Student: The starting design is a 63-residue minibinder against a ferroxidase from flowering plants (Mesangiospermae).

Target: PLPFIAASPKTDSQGLIMPEDKFHKLADDTIHDLLEKLEEYGDSQQMDGFDIDYGNQVLTLRLGDLGTYVVNKQTPNRQIWLSSPVSGPARFDWDAATDSWVYRRTGVNLMRLLEKEIGELCGTPVDLS

Starting design: MSLRLRFEVRRNFRHLLSLSDEEARGRIEDFRDYAEQMKGNDSPTVQEAVLALKLAIELYLNQ

Folding the sequences together gives this model.
């Protein structure tokens, strides 16, 4: 049988819940950076059916017939949530040690996951660093 | 069903198939949790993503 693993609370490494204002700043910075970089990528690729939109705390990225990414803020959990047409949903926590959003199941950085998947789907590298 | 939705369903289904039974069951719980948390969202794009997850679960469980 698998060992019982305590639920991971929405706290930092010192057991403190991230303040809501800090979460919004970190998440908004990330989403606005994604929006800017993905818009530039879509323009540079002249991709049919590329559409990116941000509203009501939800970023949606349509890659024509290849699929749709959804990136949204989940304020109660202090998380960014992703729905990937390649790997399904993932929940990302802020990792203060690395200053990045990390998917605990795999240890993967949000930006690196998106770079890998979008680059492979579209056939051209995207830089989200 | 749109072409985009069909591809998304297929990819999520194949993702589940690539996992062990235990891992796939855990991911199905993740799919269901996401769908539940997002069911009130007004975005048609979000609801299409939710539908793709639900359909992939159905395919996996009915194989």
């Amino acid at each position: 049988p698998l060992p019982f693993i305590a639920a991971s609370p929405k706290t930092d490494s010192q057991g403190l819940i991230m303040p809501e204002d800090k979460f919004h700043k970190l998440a908004d910075d990330t989403i606005h950076d994604l929006l800017e970089k993905l818009e530039e990528y879509g323009d540079s690729q002249q991709m049919d059916g590329f559409d990116i939109d941000y509203g009501n705390q939800v970023l949606t990225l349509r890659l024509g017939d290849l699929g749709t990414y959804v990136v949204n803020k989940q304020t109660p959990n202090r998380q960014i949530w992703l729905s990937s047409p390649v790997s399904g949903p993932a929940r990302f926590d802020w990792d203060a040690a690395t200053d990045s959003w990390v998917y605990r199941r795999t240890g993967v950085n949000l930006m690196r996951l998106l770079e890998k998947e979008i680059g492979e789907l579209c056939g051209t590298p995207v830089d989200l660093s | 069903m749109s072409l985009r939705l069909r591809f998304e369903v297929r990819r999520n289904f194949r993702h589940l198939l690539s996992l062990s039974d235990e891992e796939a069951r855990g991911r199905i719980e993740d799919f269901r949790d996401y769908a539940e948390q997002m069911k009130g969202n007004d975005s048609p794009t979000v609801q299409e993503a939710v539908l793709a997850l639900k359909l992939a679960i159905e395919l996996y469980l009915n194989q």

How does it sit?

Tutor: Its three helices lie against the target's strands and neighbouring loops. Helix 1 follows target residues G64 to T68 and the P85 to G88 loop. Helix 2 covers target W81, P89 and R91, while helix 3 meets target T60, R62 and V70. All structures and binding effects here come from a prediction model, not from laboratory measurements. Each design is compared with the parent, the best one so far.

Student: What does R11V do in helix 1?

Tutor: Predicted affinity decreases. R11 hydrogen-bonds to the backbone of target L66 and rests against target P85 and V86. Valine may be too short to replace it, though this design cannot be placed reliably.

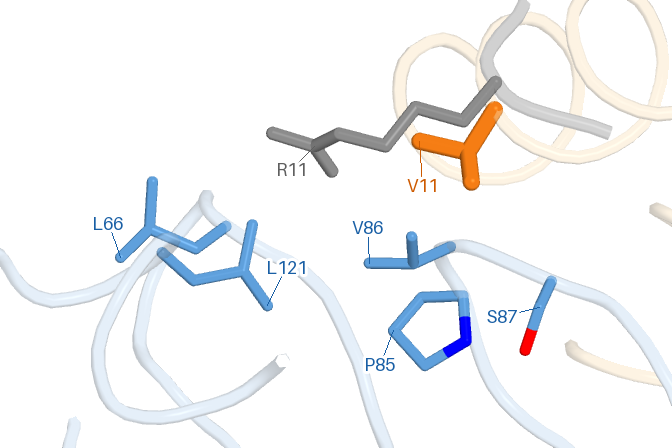
R11V overlaid on the parent's pose, with the old side chain gray, the new one orange and target residues including L66, P85 and V86 blue. The close-ups each come from a single predicted structure, whose polar contacts are dashed; the text goes by what most predictions agree on, which may be fewer bonds.

Student: And V46L in helix 3?

Tutor: Predicted affinity is about the same, so the parent stays. Leucine trades valine's contact with target V70 for target V58 and N72. Elsewhere, helix 2 gains contacts while helix 1 loses some.

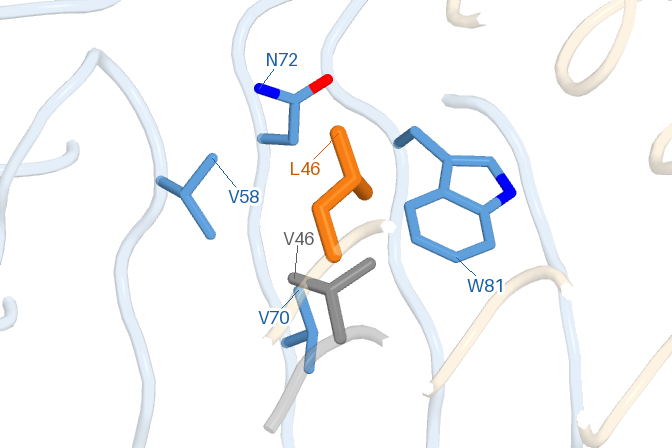
V46L with target V58, V70 and N72.

Student: What about V46S?

Tutor: It is expected to reduce affinity sharply, and no dependable pose emerges. Since leucine is tolerated and small, polar serine is not, this spot by target V70 probably needs a hydrophobic side chain.

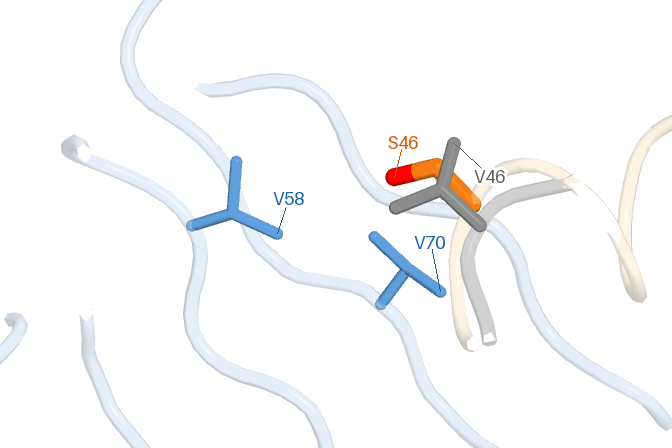
V46S overlaid on the parent's pose, beside target V58 and V70.

Student: How does Y34K fare in helix 2?

Tutor: It is predicted to diminish binding greatly. Tyrosine lies against target W81, S83 and P89. The new arrangement is uncertain, but a flexible, charged lysine plausibly suits that largely nonpolar patch poorly.

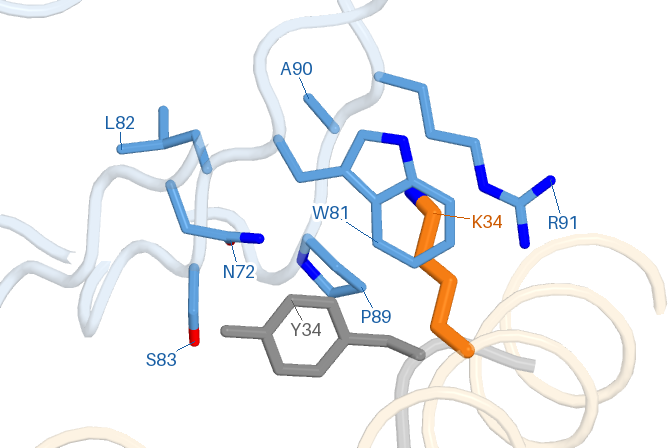
Y34K overlaid on the parent's pose, near target W81, S83 and P89.

Student: What happens next door with D33R?

Tutor: Expected affinity holds steady, and the substitution is not kept. A salt bridge to target R91 gives way to neighbouring positive charges, but the arginine also leans on target W81, which may compensate.

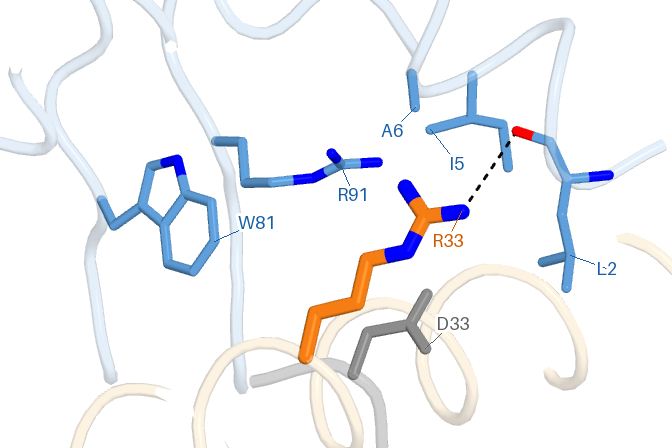
D33R with target W81 and R91.

Student: What does R11K do?

Tutor: Predicted affinity decreases steeply, with no trustworthy pose. Lysine keeps the charge, so charge alone seems insufficient. It lacks arginine's broad, flat guanidinium group, which may fit better against the target backbone at L66.

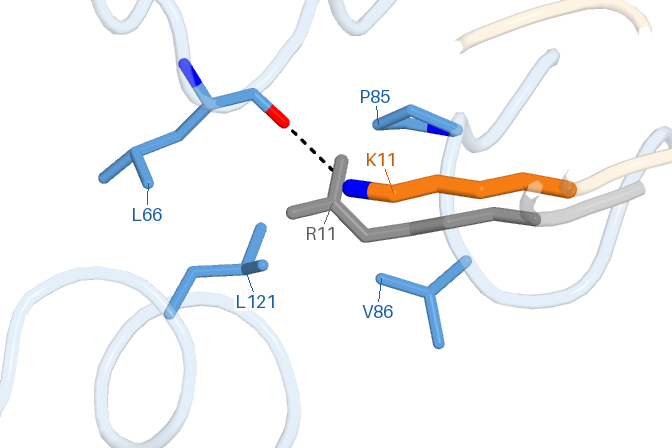
R11K with target L66, P85 and V86.

Student: And R4E, near the start of helix 1?

Tutor: It is expected to reduce affinity. R4 sits near target R62, so an acid might seem attractive, but R4 also hydrogen-bonds to the backbone of target G64 and touches target G67. Losing those contacts may be the cost, although the new pose is unresolved.

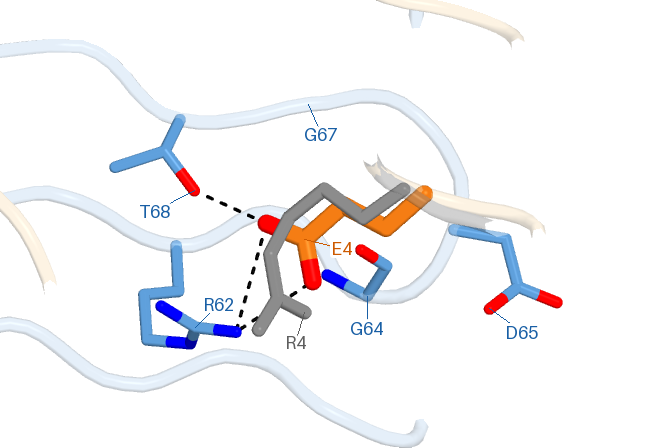
R4E with target R62, G64 and G67.

Student: What about R27F in helix 2?

Tutor: This is predicted to boost binding greatly, and the design becomes the parent. Arginine hydrogen-bonds to target Y103 and the backbone of target S87 and P89, but lies near the positive target R105. Phenylalanine instead settles against target G88 and P89. Glycine and proline offer a ring a good surface, and removing the repulsion probably helps too.

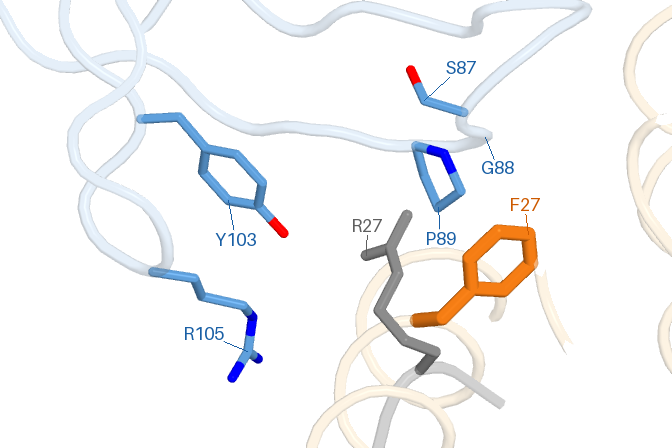
R27F with target G88, P89, Y103 and R105.

Student: How does D33E compare with that parent?

Tutor: Predicted affinity decreases. Glutamate retains the salt bridge to target R91 and the contact with target W81, but no longer nestles against R91. Binder R4 also loses its bond to target G64. The longer acid may simply fit less well.

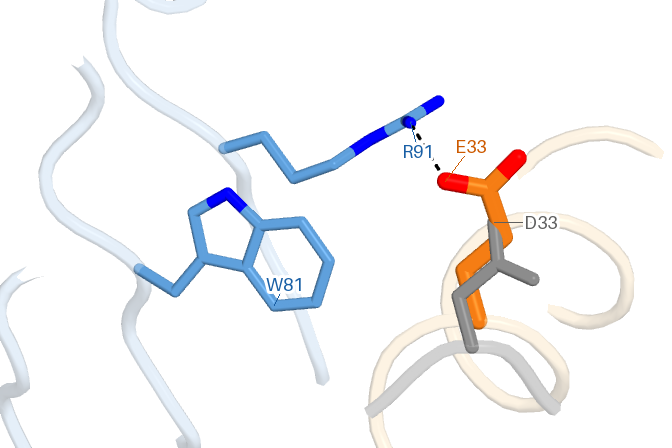
D33E with target W81 and R91.

Student: And R11K/D33K together?

Tutor: The pair is predicted to diminish binding severely. K11 loses arginine's hydrogen bonds to the backbone of target L66 and P85 and only grazes the surface. K33 replaces the salt bridge to target R91 with a like charge. R11K is damaging alone in the starting design, but the shares here cannot be separated.

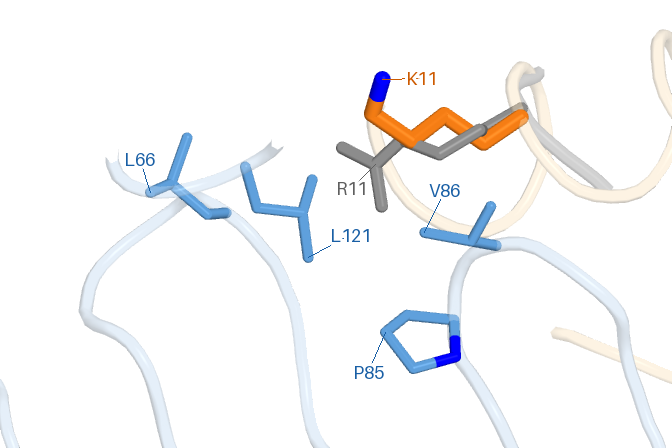
R11K with target L66, P85, V86 and L121.

Student: What comes of D30S/M38R, both in helix 2?

Tutor: Expected affinity decreases markedly, and the binder has no reliable placement. In the parent, D30 forms salt bridges with target R91 and R105 and a hydrogen bond with target Y103, while M38 touches target N72. Either substitution, or both, could be responsible.

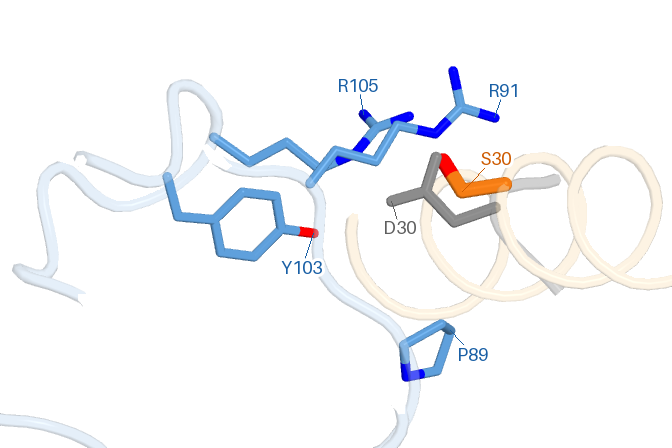
D30S overlaid on the parent's pose, near target R91, Y103 and R105.

Student: What about Y34I?

Tutor: It is expected to reduce affinity. Isoleucine keeps contact with target W81 but exchanges target S83 for P89, and binder Q37 loses its hydrogen bond to target Q74. A branched hydrophobe apparently cannot stand in for the flat ring.

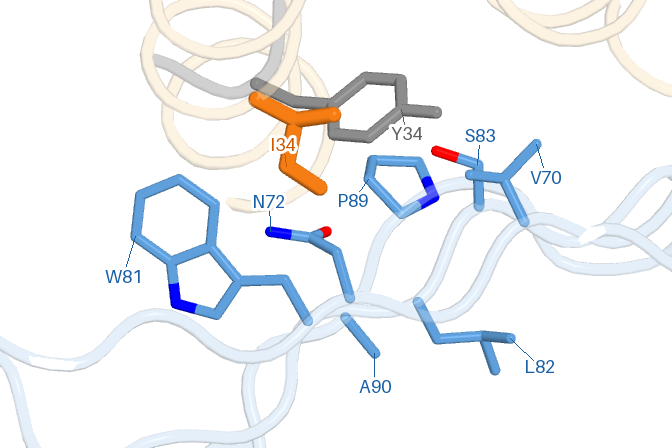
Y34I with target W81, S83 and P89.

Student: And T45A in helix 3?

Tutor: Predicted affinity decreases a great deal. Alanine still touches target T60 but cannot make threonine's hydrogen bond to target R62, and helix 1 loses contacts as well. That suggests the hydroxyl helps hold the binder in position.

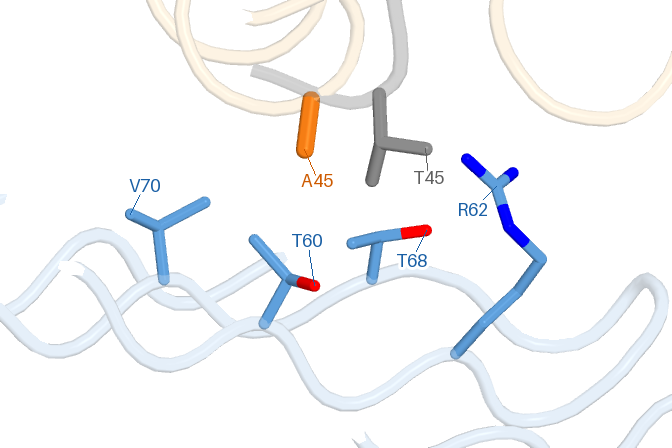
T45A with target T60 and R62.

Student: What does Y34F do?

Tutor: It is expected to enhance affinity and is carried forward with R27F. The ring keeps target W81 and S83 and adds target V70, while binder M38 reaches target V58. Taken with lysine and isoleucine, this suggests a site that prefers a wholly nonpolar aromatic ring.

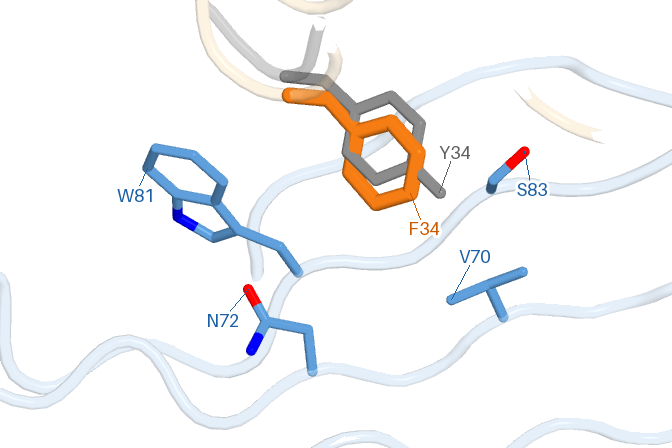
Y34F with target V70, W81 and S83.

Student: How about R11M?

Tutor: Predicted affinity hardly moves, so arginine stays. Methionine gives up the backbone hydrogen bonds to target L66 and P85 but lies along target P85 and V86, and binder F7 gains contact with target L66. Nonpolar packing may make up for the lost bonds.

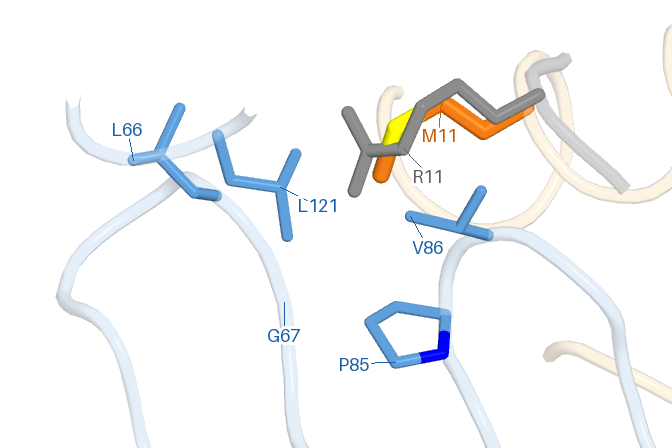
R11M with target L66, P85 and V86.

Student: And E8M/F31Y, across helices 1 and 2?

Tutor: Predicted affinity increases, and both substitutions enter the parent. Where E8 touches only target P85, M8 spans target G67, T68 and P85. Binder position 31 merely brushes target P89 with either ring. The contacts point toward methionine, but neither substitution is seen alone, so the credit belongs to the pair.

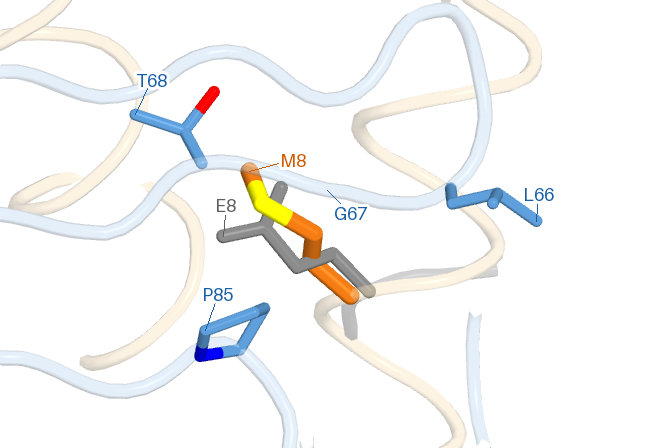
E8M with target G67, T68 and P85.

Student: What happens with R11L/N12L?

Tutor: Expected affinity is essentially unchanged, and the parent stands. R11 and N12 hydrogen-bond to the target backbone at L66 and S84 to V86, which leucine side chains cannot do. L11 makes only glancing contact, but L12 meets target P85 and binder F7 meets target L66, perhaps offsetting the loss.

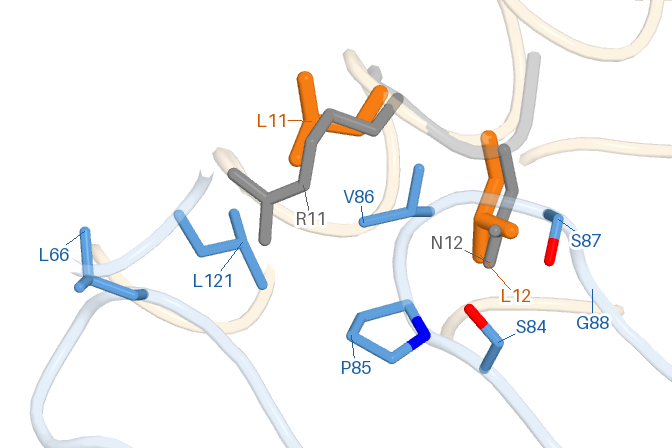
R11L/N12L with target L66, S84, P85 and V86.

Student: And R11M/L53M?

Tutor: Predicted binding stays level, so neither is kept. M11 again swaps backbone hydrogen bonds for nonpolar contact at target P85 and V86. In helix 3, M53 keeps leucine's contacts with target G88 and P89 and adds target S83, while binder R4 and N12 lose some of theirs.

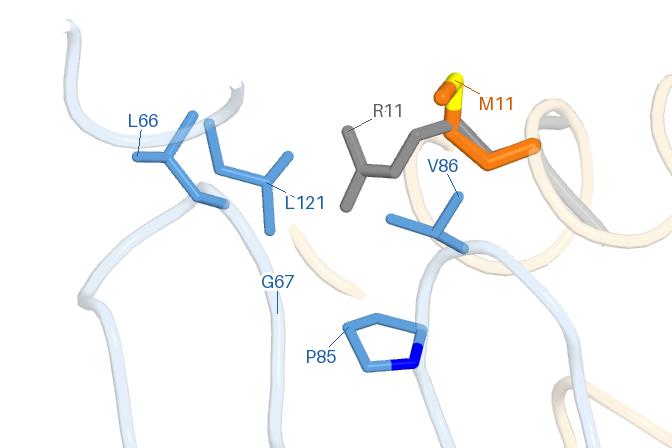
R11M with target L66, P85, V86 and L121.

Student: What does D30F do?

Tutor: It is predicted to diminish binding. The ring spreads over target W81, P89, A90 and R91, but sacrifices aspartate's salt bridge to target R91 and hydrogen bond to target Y103. Those polar contacts seem worth more than the added packing.

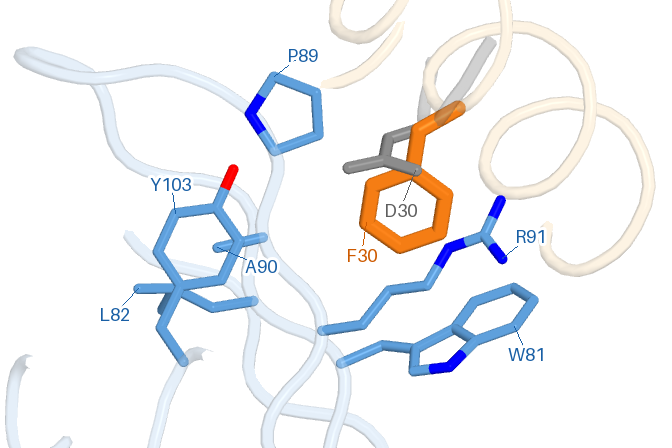
D30F with target W81, P89, R91 and Y103.

Student: Which design is best overall?

Tutor: The one carrying E8M/R27F/F31Y/Y34F. Its predicted affinity is far above that of the starting design, and its interface is modelled with confidence.

Final design: MSLRLRFMVRRNFRHLLSLSDEEARGFIEDYRDFAEQMKGNDSPTVQEAVLALKLAIELYLNQ

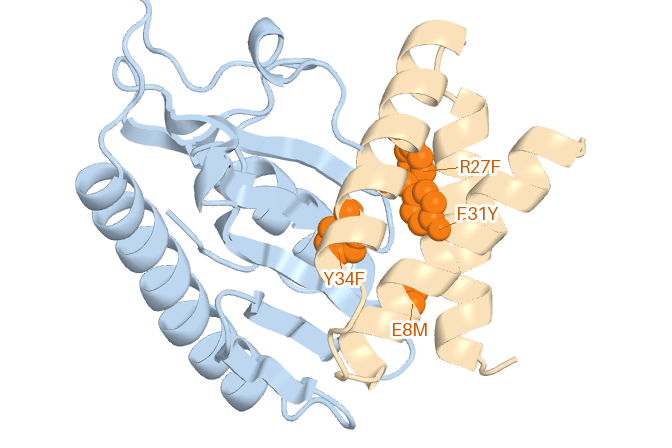
The final complex, with the target pale blue, the binder pale orange and the E8M/R27F/F31Y/Y34F side chains as orange spheres.

Student: So what does this target want from a binder?

Tutor: The predictions favor nonpolar rings on helix 2, with F27 against target G88 and P89 and F34 against target V70 and S83. Beside them, they favor aspartate at binder position 30, facing target R91 and Y103. Binder position 33 does about equally well with aspartate or arginine, and less well with glutamate.

On helix 3, they favor T45 for its hydrogen bond to target R62, and a hydrophobic valine or leucine at position 46. On helix 1, they favor R4 by the backbone of target G64, and M8 over target G67, T68 and P85, at least when paired with binder Y31. Binder position 11 takes arginine, though later parents tolerate methionine, or leucine alongside L12.

The predictions argue against lysine or valine at binder position 11, glutamate at 4, phenylalanine at 30, lysine or isoleucine at 34, alanine at 45 and serine at 46. Keeping a charge or adding contact is not enough to preserve predicted affinity, since each side chain must also suit the patch it faces.